Designing a minibinder against a Streptomyces goshikiensis tetratricopeptide repeat protein

The target is a tetratricopeptide repeat protein from Streptomyces goshikiensis, possibly a single domain of it.

Target sequence: MGLVTRWFVTWLWAAALLEGVLTDRLRVLGPEHPHTLATRLDVARWLTNAGEYGRATAELYALLPEQIDALGADHPSVEATRAALSRASTQNSAAPTPTDD

Starting minibinder: SAAARRRLLAGYSDQEKVGLVWDFVENVGESESSRAVLRELVEMGLSNPSYSPKAKRFFEALDADDYEEAERLADEIMND

Structure prediction before any mutation:
Amino acid sequence: MGLVTRWFVTWLWAAALLEGVLTDRLRVLGPEHPHTLATRLDVARWLTNAGEYGRATAELYALLPEQIDALGADHPSVEATRAALSRASTQNSAAPTPTDD
Amino acid sequence: SAAARRRLLAGYSDQEKVGLVWDFVENVGESESSRAVLRELVEMGLSNPSYSPKAKRFFEALDADDYEEAERLADEIMND
Repeated sequence: MGLVTRWFVTWLWAAALLEGVLTDRLRVLGPEHPHTLATRLDVARWLTNAGEYGRATAELYALLPEQIDALGADHPSVEATRAALSRASTQNSAAPTPTDD
Repeated sequence: SAAARRRLLAGYSDQEKVGLVWDFVENVGESESSRAVLRELVEMGLSNPSYSPKAKRFFEALDADDYEEAERLADEIMND
């Protein structure tokens, strides 16, 4: 039973759980800690899964320069964020295009 | 927060929670933060005295990394 309704609930639910983890990590580890930055990437990936492409794209655009500053431009997490951004922004462009036909 | 996460779960029946947890497992991937959430969900399930014996076995299977058994139990619970 992986019907559309159940997927919607699962993915929004997962995003909310991870936002809670992010809040805790921001307070305990700080905004530049590698685990905090990785959690921000995860939140954005679950938002993409939930069809929240605009939110995911915005979060990834904000994340990318912070990762570069904290970890260096060649860090593997930067590449992962660029890939996630490409995926979310491509879907964002496709998803907002209504079928006005 | 942990309190907000617990309240988010309080709106579902115990059988619905098993289904949501299994759907999460199927989509968790390799990320450290998503696996940390999974670990928290399993610990909450094992510590909840209200779950039926079958639901407790589902969480025990997850704790043991026995995903074949966990899937079988989740299917039985969701098809009740």

All the structures and binding outcomes here are computed predictions, not measurements.

1. The first swap is F to I at binder position 24, in helix 2, where the ring rests against the target's A14 and W46. Computed binding goes up, and this becomes the working design. I24 keeps A14, while binder V28 now reaches the target's W11 and W46. Hydrogen bonds to target T10 and D42 are lost, so the smaller side chain probably helps by letting the nonpolar surfaces settle together.

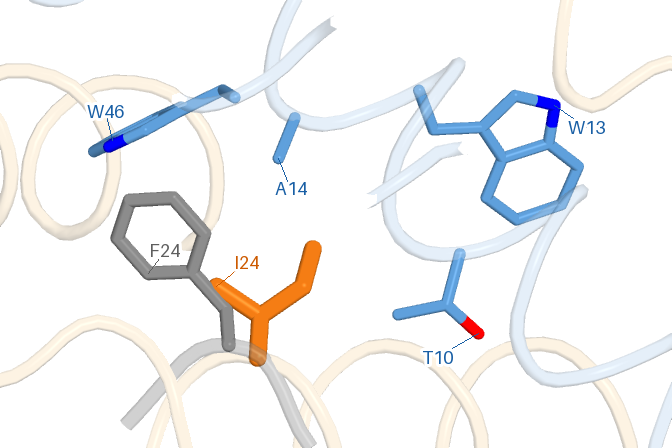
F to I at 24 near target A14 and W46, with the old side chain gray, the new one orange and target residues blue. In every panel, a dashed line is a polar contact in that particular model; some don't hold up in repeat predictions, and the text doesn't count them.

2. Next comes L to R at position 8, a helix 1 residue lying against target W13. This is predicted to weaken binding sharply, and the swap is dropped. The binder cannot be placed reliably, perhaps because a charge now intrudes on a hydrophobic contact.

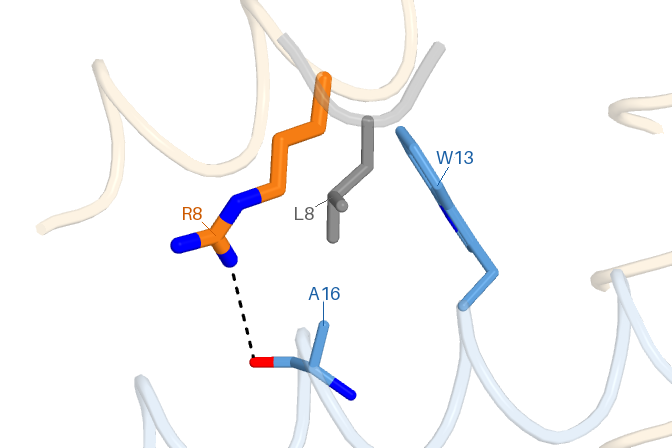
L to R at 8, with target W13 and A16.

3. In helix 3, S33 touches the target's L18 and W46 and hydrogen-bonds to its D42. Swapping S to E at position 33 gives a much poorer predicted binder, which is discarded. No dependable complex emerges. Glutamate cannot normally donate that hydrogen bond, and would likely repel D42.

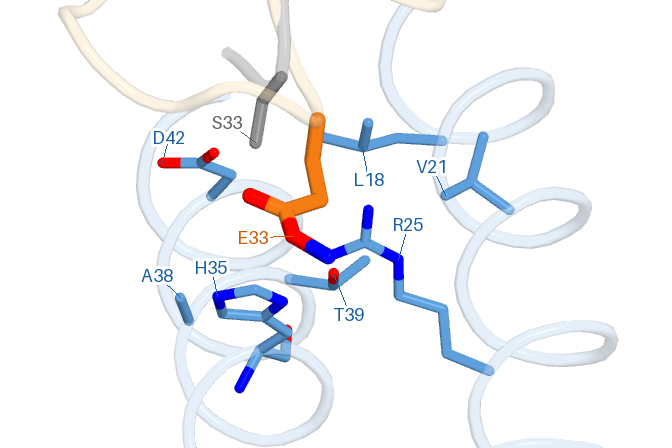
S to E at 33, with target L18, T39 and D42.

4. This step combines L to F at position 9, E to P at 32 and A to P at 36. The old residues meet target W13, R25 (through a salt bridge) and V21, respectively. Computed binding falls steeply, so none is kept. The binding mode becomes uncertain. Prolines could distort helix 3, and one removes the salt bridge, but no swap can be blamed individually.

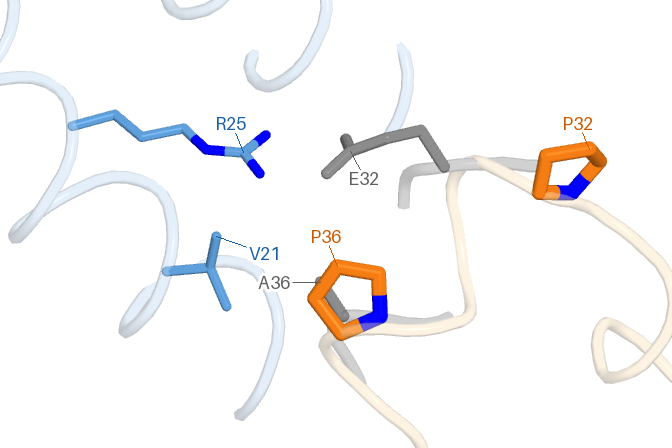
A to P at 36 and E to P at 32, overlaid on the earlier pose, with target V21 and R25.

5. The swap is D to A at position 23, in helix 2, where the aspartate only grazes target R6 and T10. It is predicted to impair binding severely and is set aside. A23 still brushes T10. Such faint contacts hardly explain the drop, though losing a negative charge near R6 may matter.

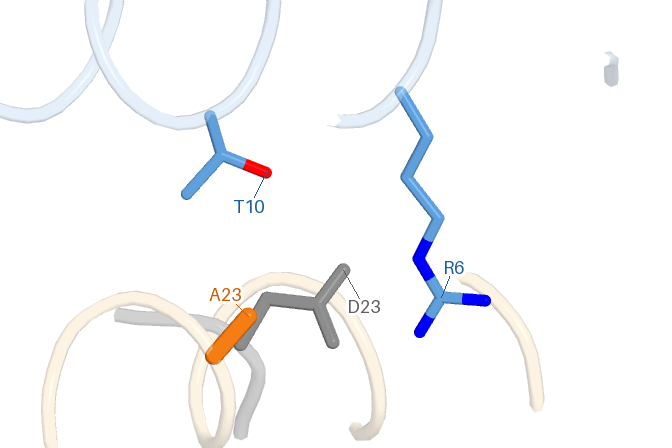
D to A at 23, with target R6 and T10.

6. The same aspartate, beside target R6 and T10, now goes from D to G at position 23. Computed binding goes down, though less than with alanine, and D23 stays. G23 also just brushes T10. Both results fit a useful role for the charge, but the contacts don't say why glycine costs less.

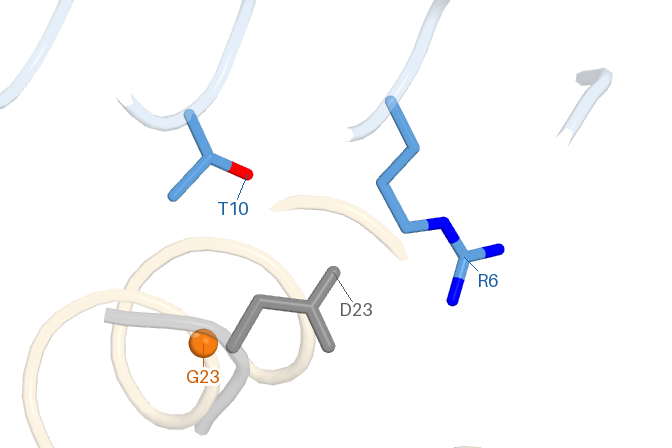
D to G at 23, with target R6 and T10.

7. V37, in helix 3, nestles among the target's L17, L18 and W46. Changing V to S at position 37 is predicted to diminish binding greatly, and valine is retained. The variant has no trustworthy placement. Serine probably underfills this greasy patch and leaves a hydroxyl without a good partner.

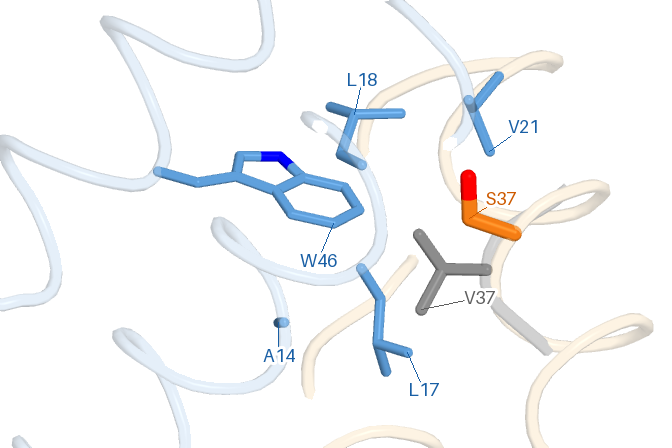
V to S at 37, overlaid on the earlier pose, with target L17, L18 and W46.

8. Here the swaps are L to R at position 8, K to F at 17 and I back to F at 24. L8 touches target W13, K17 has no lasting target contact, and I24 touches target A14. The result is a far poorer predicted binder and is not kept. Binder F17 finds W13, but R8 only skims target A16. F24 regains target W46 as binder V28 loses its tryptophan contacts. Steps 1 and 2 already count against F24 and R8, so F17 cannot be judged.

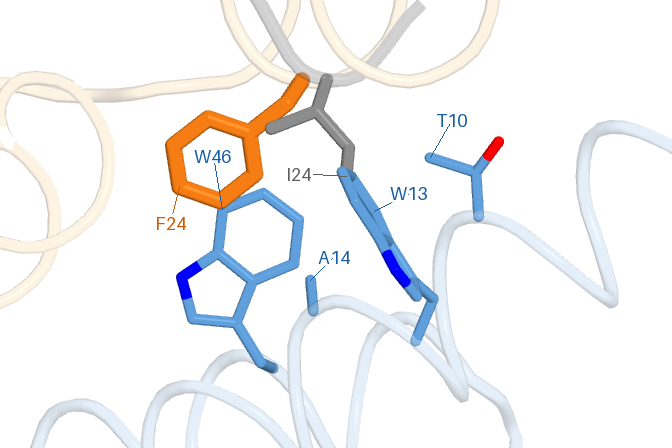
I to F at 24, with target W13, A14 and W46.

9. This step makes R to L at position 5, L to G at 20 and V to I at 37. On the target, R5 touches L17, L20 touches T10 and W13, and V37 sits among L17, L18 and W46. Computed binding drops heavily, and the working design stands. The binder shifts: L5 meets W13, I37 adds target A14, and G20 makes only glancing contact. Stripping the leucine from helix 2 is a plausible cause, though it is not isolated.

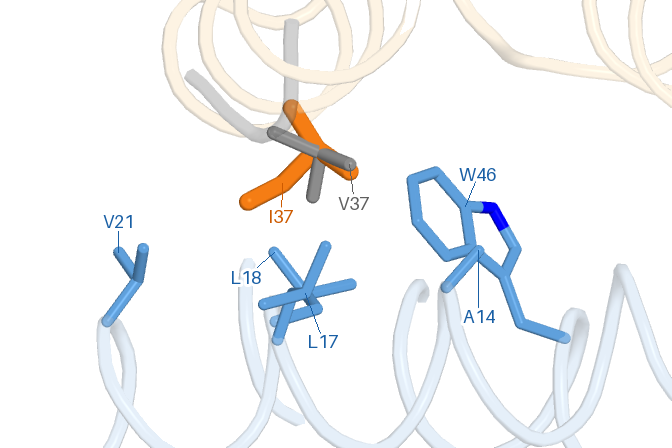
V to I at 37, with target A14, L17, L18 and W46.

10. S31, in the loop before helix 3, lightly touches target D42. S to Y at position 31 is predicted to weaken binding substantially and is rejected. With no reliable model of the complex, I can only guess that the ring crowds the target or disturbs the turn.

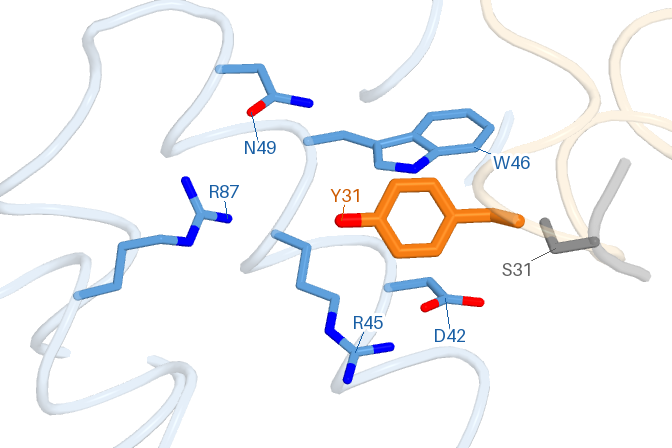
S to Y at 31, overlaid on the earlier pose, with target D42, R45 and W46.

11. Y to L at position 12 comes with L to E at 20 and D to M at 23. Loop residue Y12 touches target M1, L20 lies on target T10 and W13, and D23 grazes target R6 and T10. Together they are predicted to impair binding badly, and all are dropped. The binder's position is unresolved. Putting a charge into a hydrophobic contact and removing the acid near R6 could both contribute.

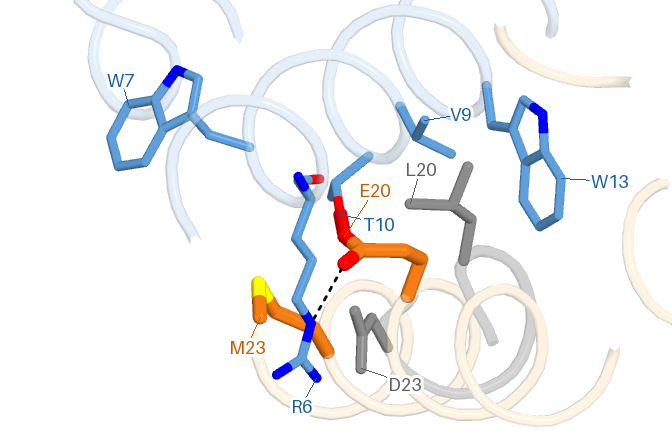
L to E at 20 and D to M at 23, with target R6, T10 and W13.

12. At the start of helix 3, E32 forms a salt bridge with target R25. With E to K at position 32, computed binding goes far down, so the swap is not adopted. No convincing arrangement is found, probably because attraction to R25 turns into repulsion.

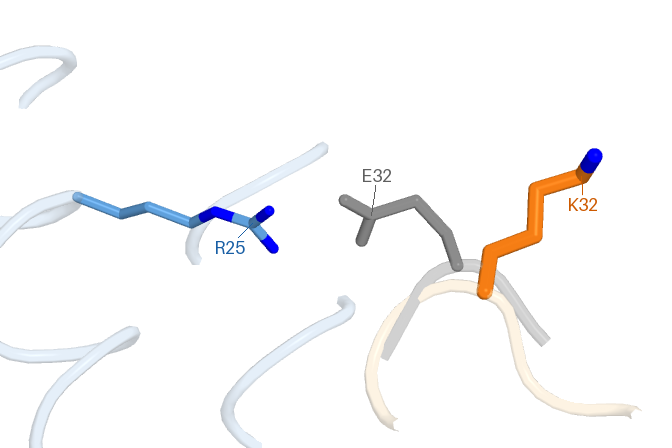
E to K at 32, overlaid on the earlier pose, with target R25.

13. The swap is M to E at position 78, in helix 5, where methionine has no consistent target contact. It is predicted to strengthen binding and joins the working design. E78 forms a salt bridge with target R6, apparently putting an idle position to use without giving up any hydrophobic contact with the target.

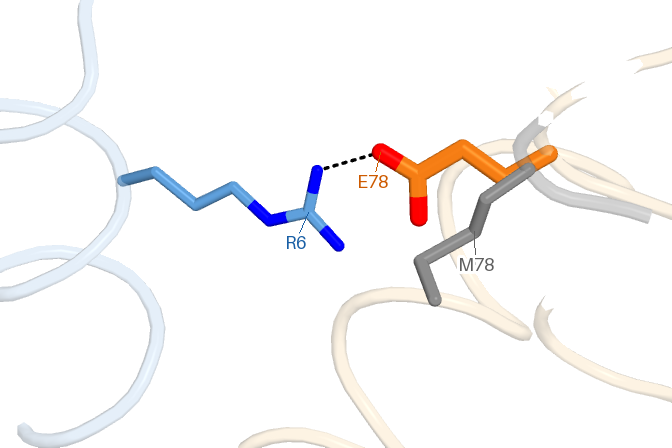
M to E at 78, with target R6.

14. S34, in helix 3, just brushes target W46. S to L at position 34 makes a much poorer predicted binder, and serine stays. L34 does contact the target's L18 and W46, and hydrogen bonds to its T10 and D42 return. However, binder R5, L8 and L20 each give up a contact, suggesting that the added bulk unseats the binder elsewhere.

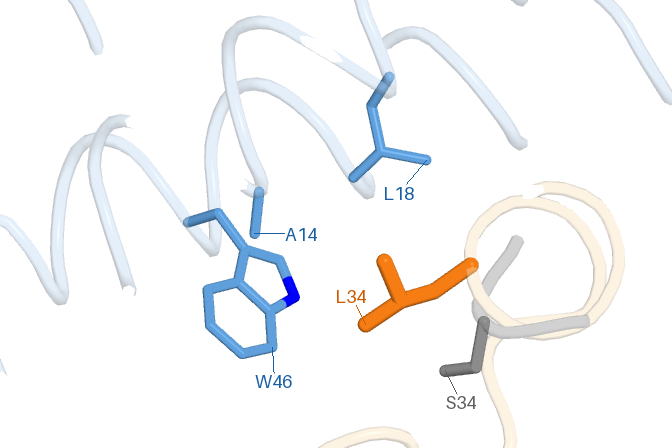
S to L at 34, with target A14, L18 and W46.

15. This step brings E to D at position 32, S to A at 34 and A to E at 36. E32 pairs with target R25, S34 brushes target W46, and A36 touches target V21. The combination is predicted to boost binding and becomes the working design. D32 keeps the salt bridge, A34 stays in light contact, and E36 holds V21 while also pairing with R25. Binder R5 gains target W13. The added salt bridge is a tempting explanation, but the credit belongs to the set.

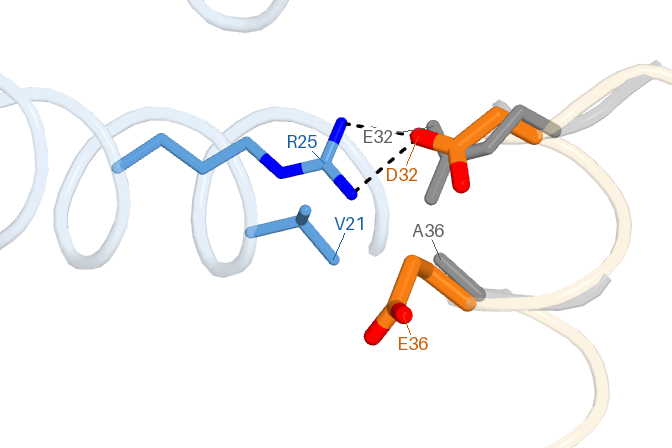
A to E at 36 and E to D at 32, with target V21 and R25.

16. The swaps are S to F at position 33, A to G at 34 and M to F at 44. S33 hydrogen-bonds to target D42 beside L18 and W46, A34 skims W46, and M44 lies on target W13. Computed binding plunges, and none is carried forward. The complex is poorly defined. A ring replacing the small hydrogen-bond donor, a helix-loosening glycine and crowding at W13 are all possible causes.

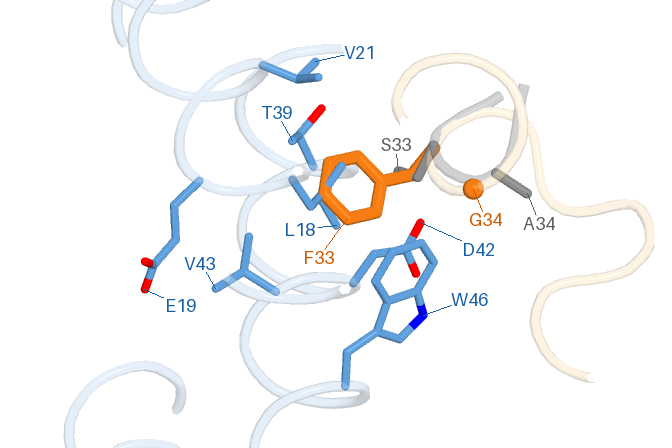
S to F at 33 and A to G at 34, overlaid on the earlier pose, with target L18, D42 and W46.

The best design is the one from step 15, carrying I24, D32, A34, E36 and E78. It is a far better predicted binder than the start, with a confidently modelled interface.

Final sequence: SAAARRRLLAGYSDQEKVGLVWDIVENVGESDSAREVLRELVEMGLSNPSYSPKAKRFFEALDADDYEEAERLADEIEND

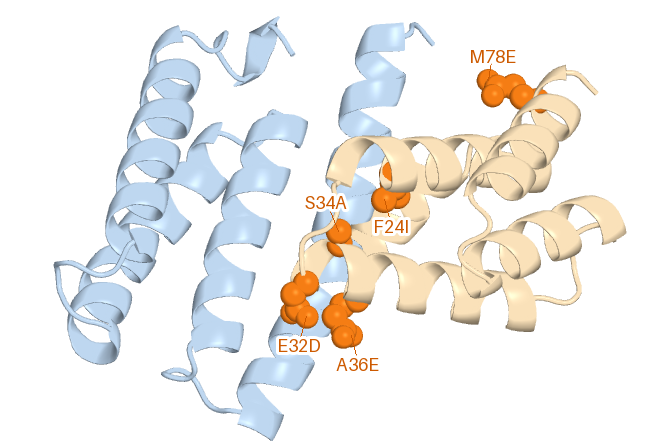
The final complex, with the target pale blue, the binder pale orange and side chains that differ from the start as orange spheres.

The predictions favor a binder that covers this target's hydrophobic helical surface with mostly medium-sized nonpolar side chains. Binder L8, L9, L20, V21, I24, L41 and M44 gather around target W13. Binder V37 meets the target's L17, L18 and W46, and binder V28 meets its W11 and W46. Isoleucine is preferred to phenylalanine at 24.

Around that core, the predictions favor acids facing the target's arginines: D23 and E78 at R6, and D32 and E36 at R25. Near target D42 and W46, they favor small residues, with serine at 31, a hydrogen-bonding serine at 33, and alanine or serine at 34.

They argue against charged or polar residues at core positions such as 8 and 37, bulk at 31 and 34, losing the acid at 23, and like charges facing target R25 or D42. Prolines in helix 3 and the loss of L20 also look risky, though these were tried only alongside other swaps.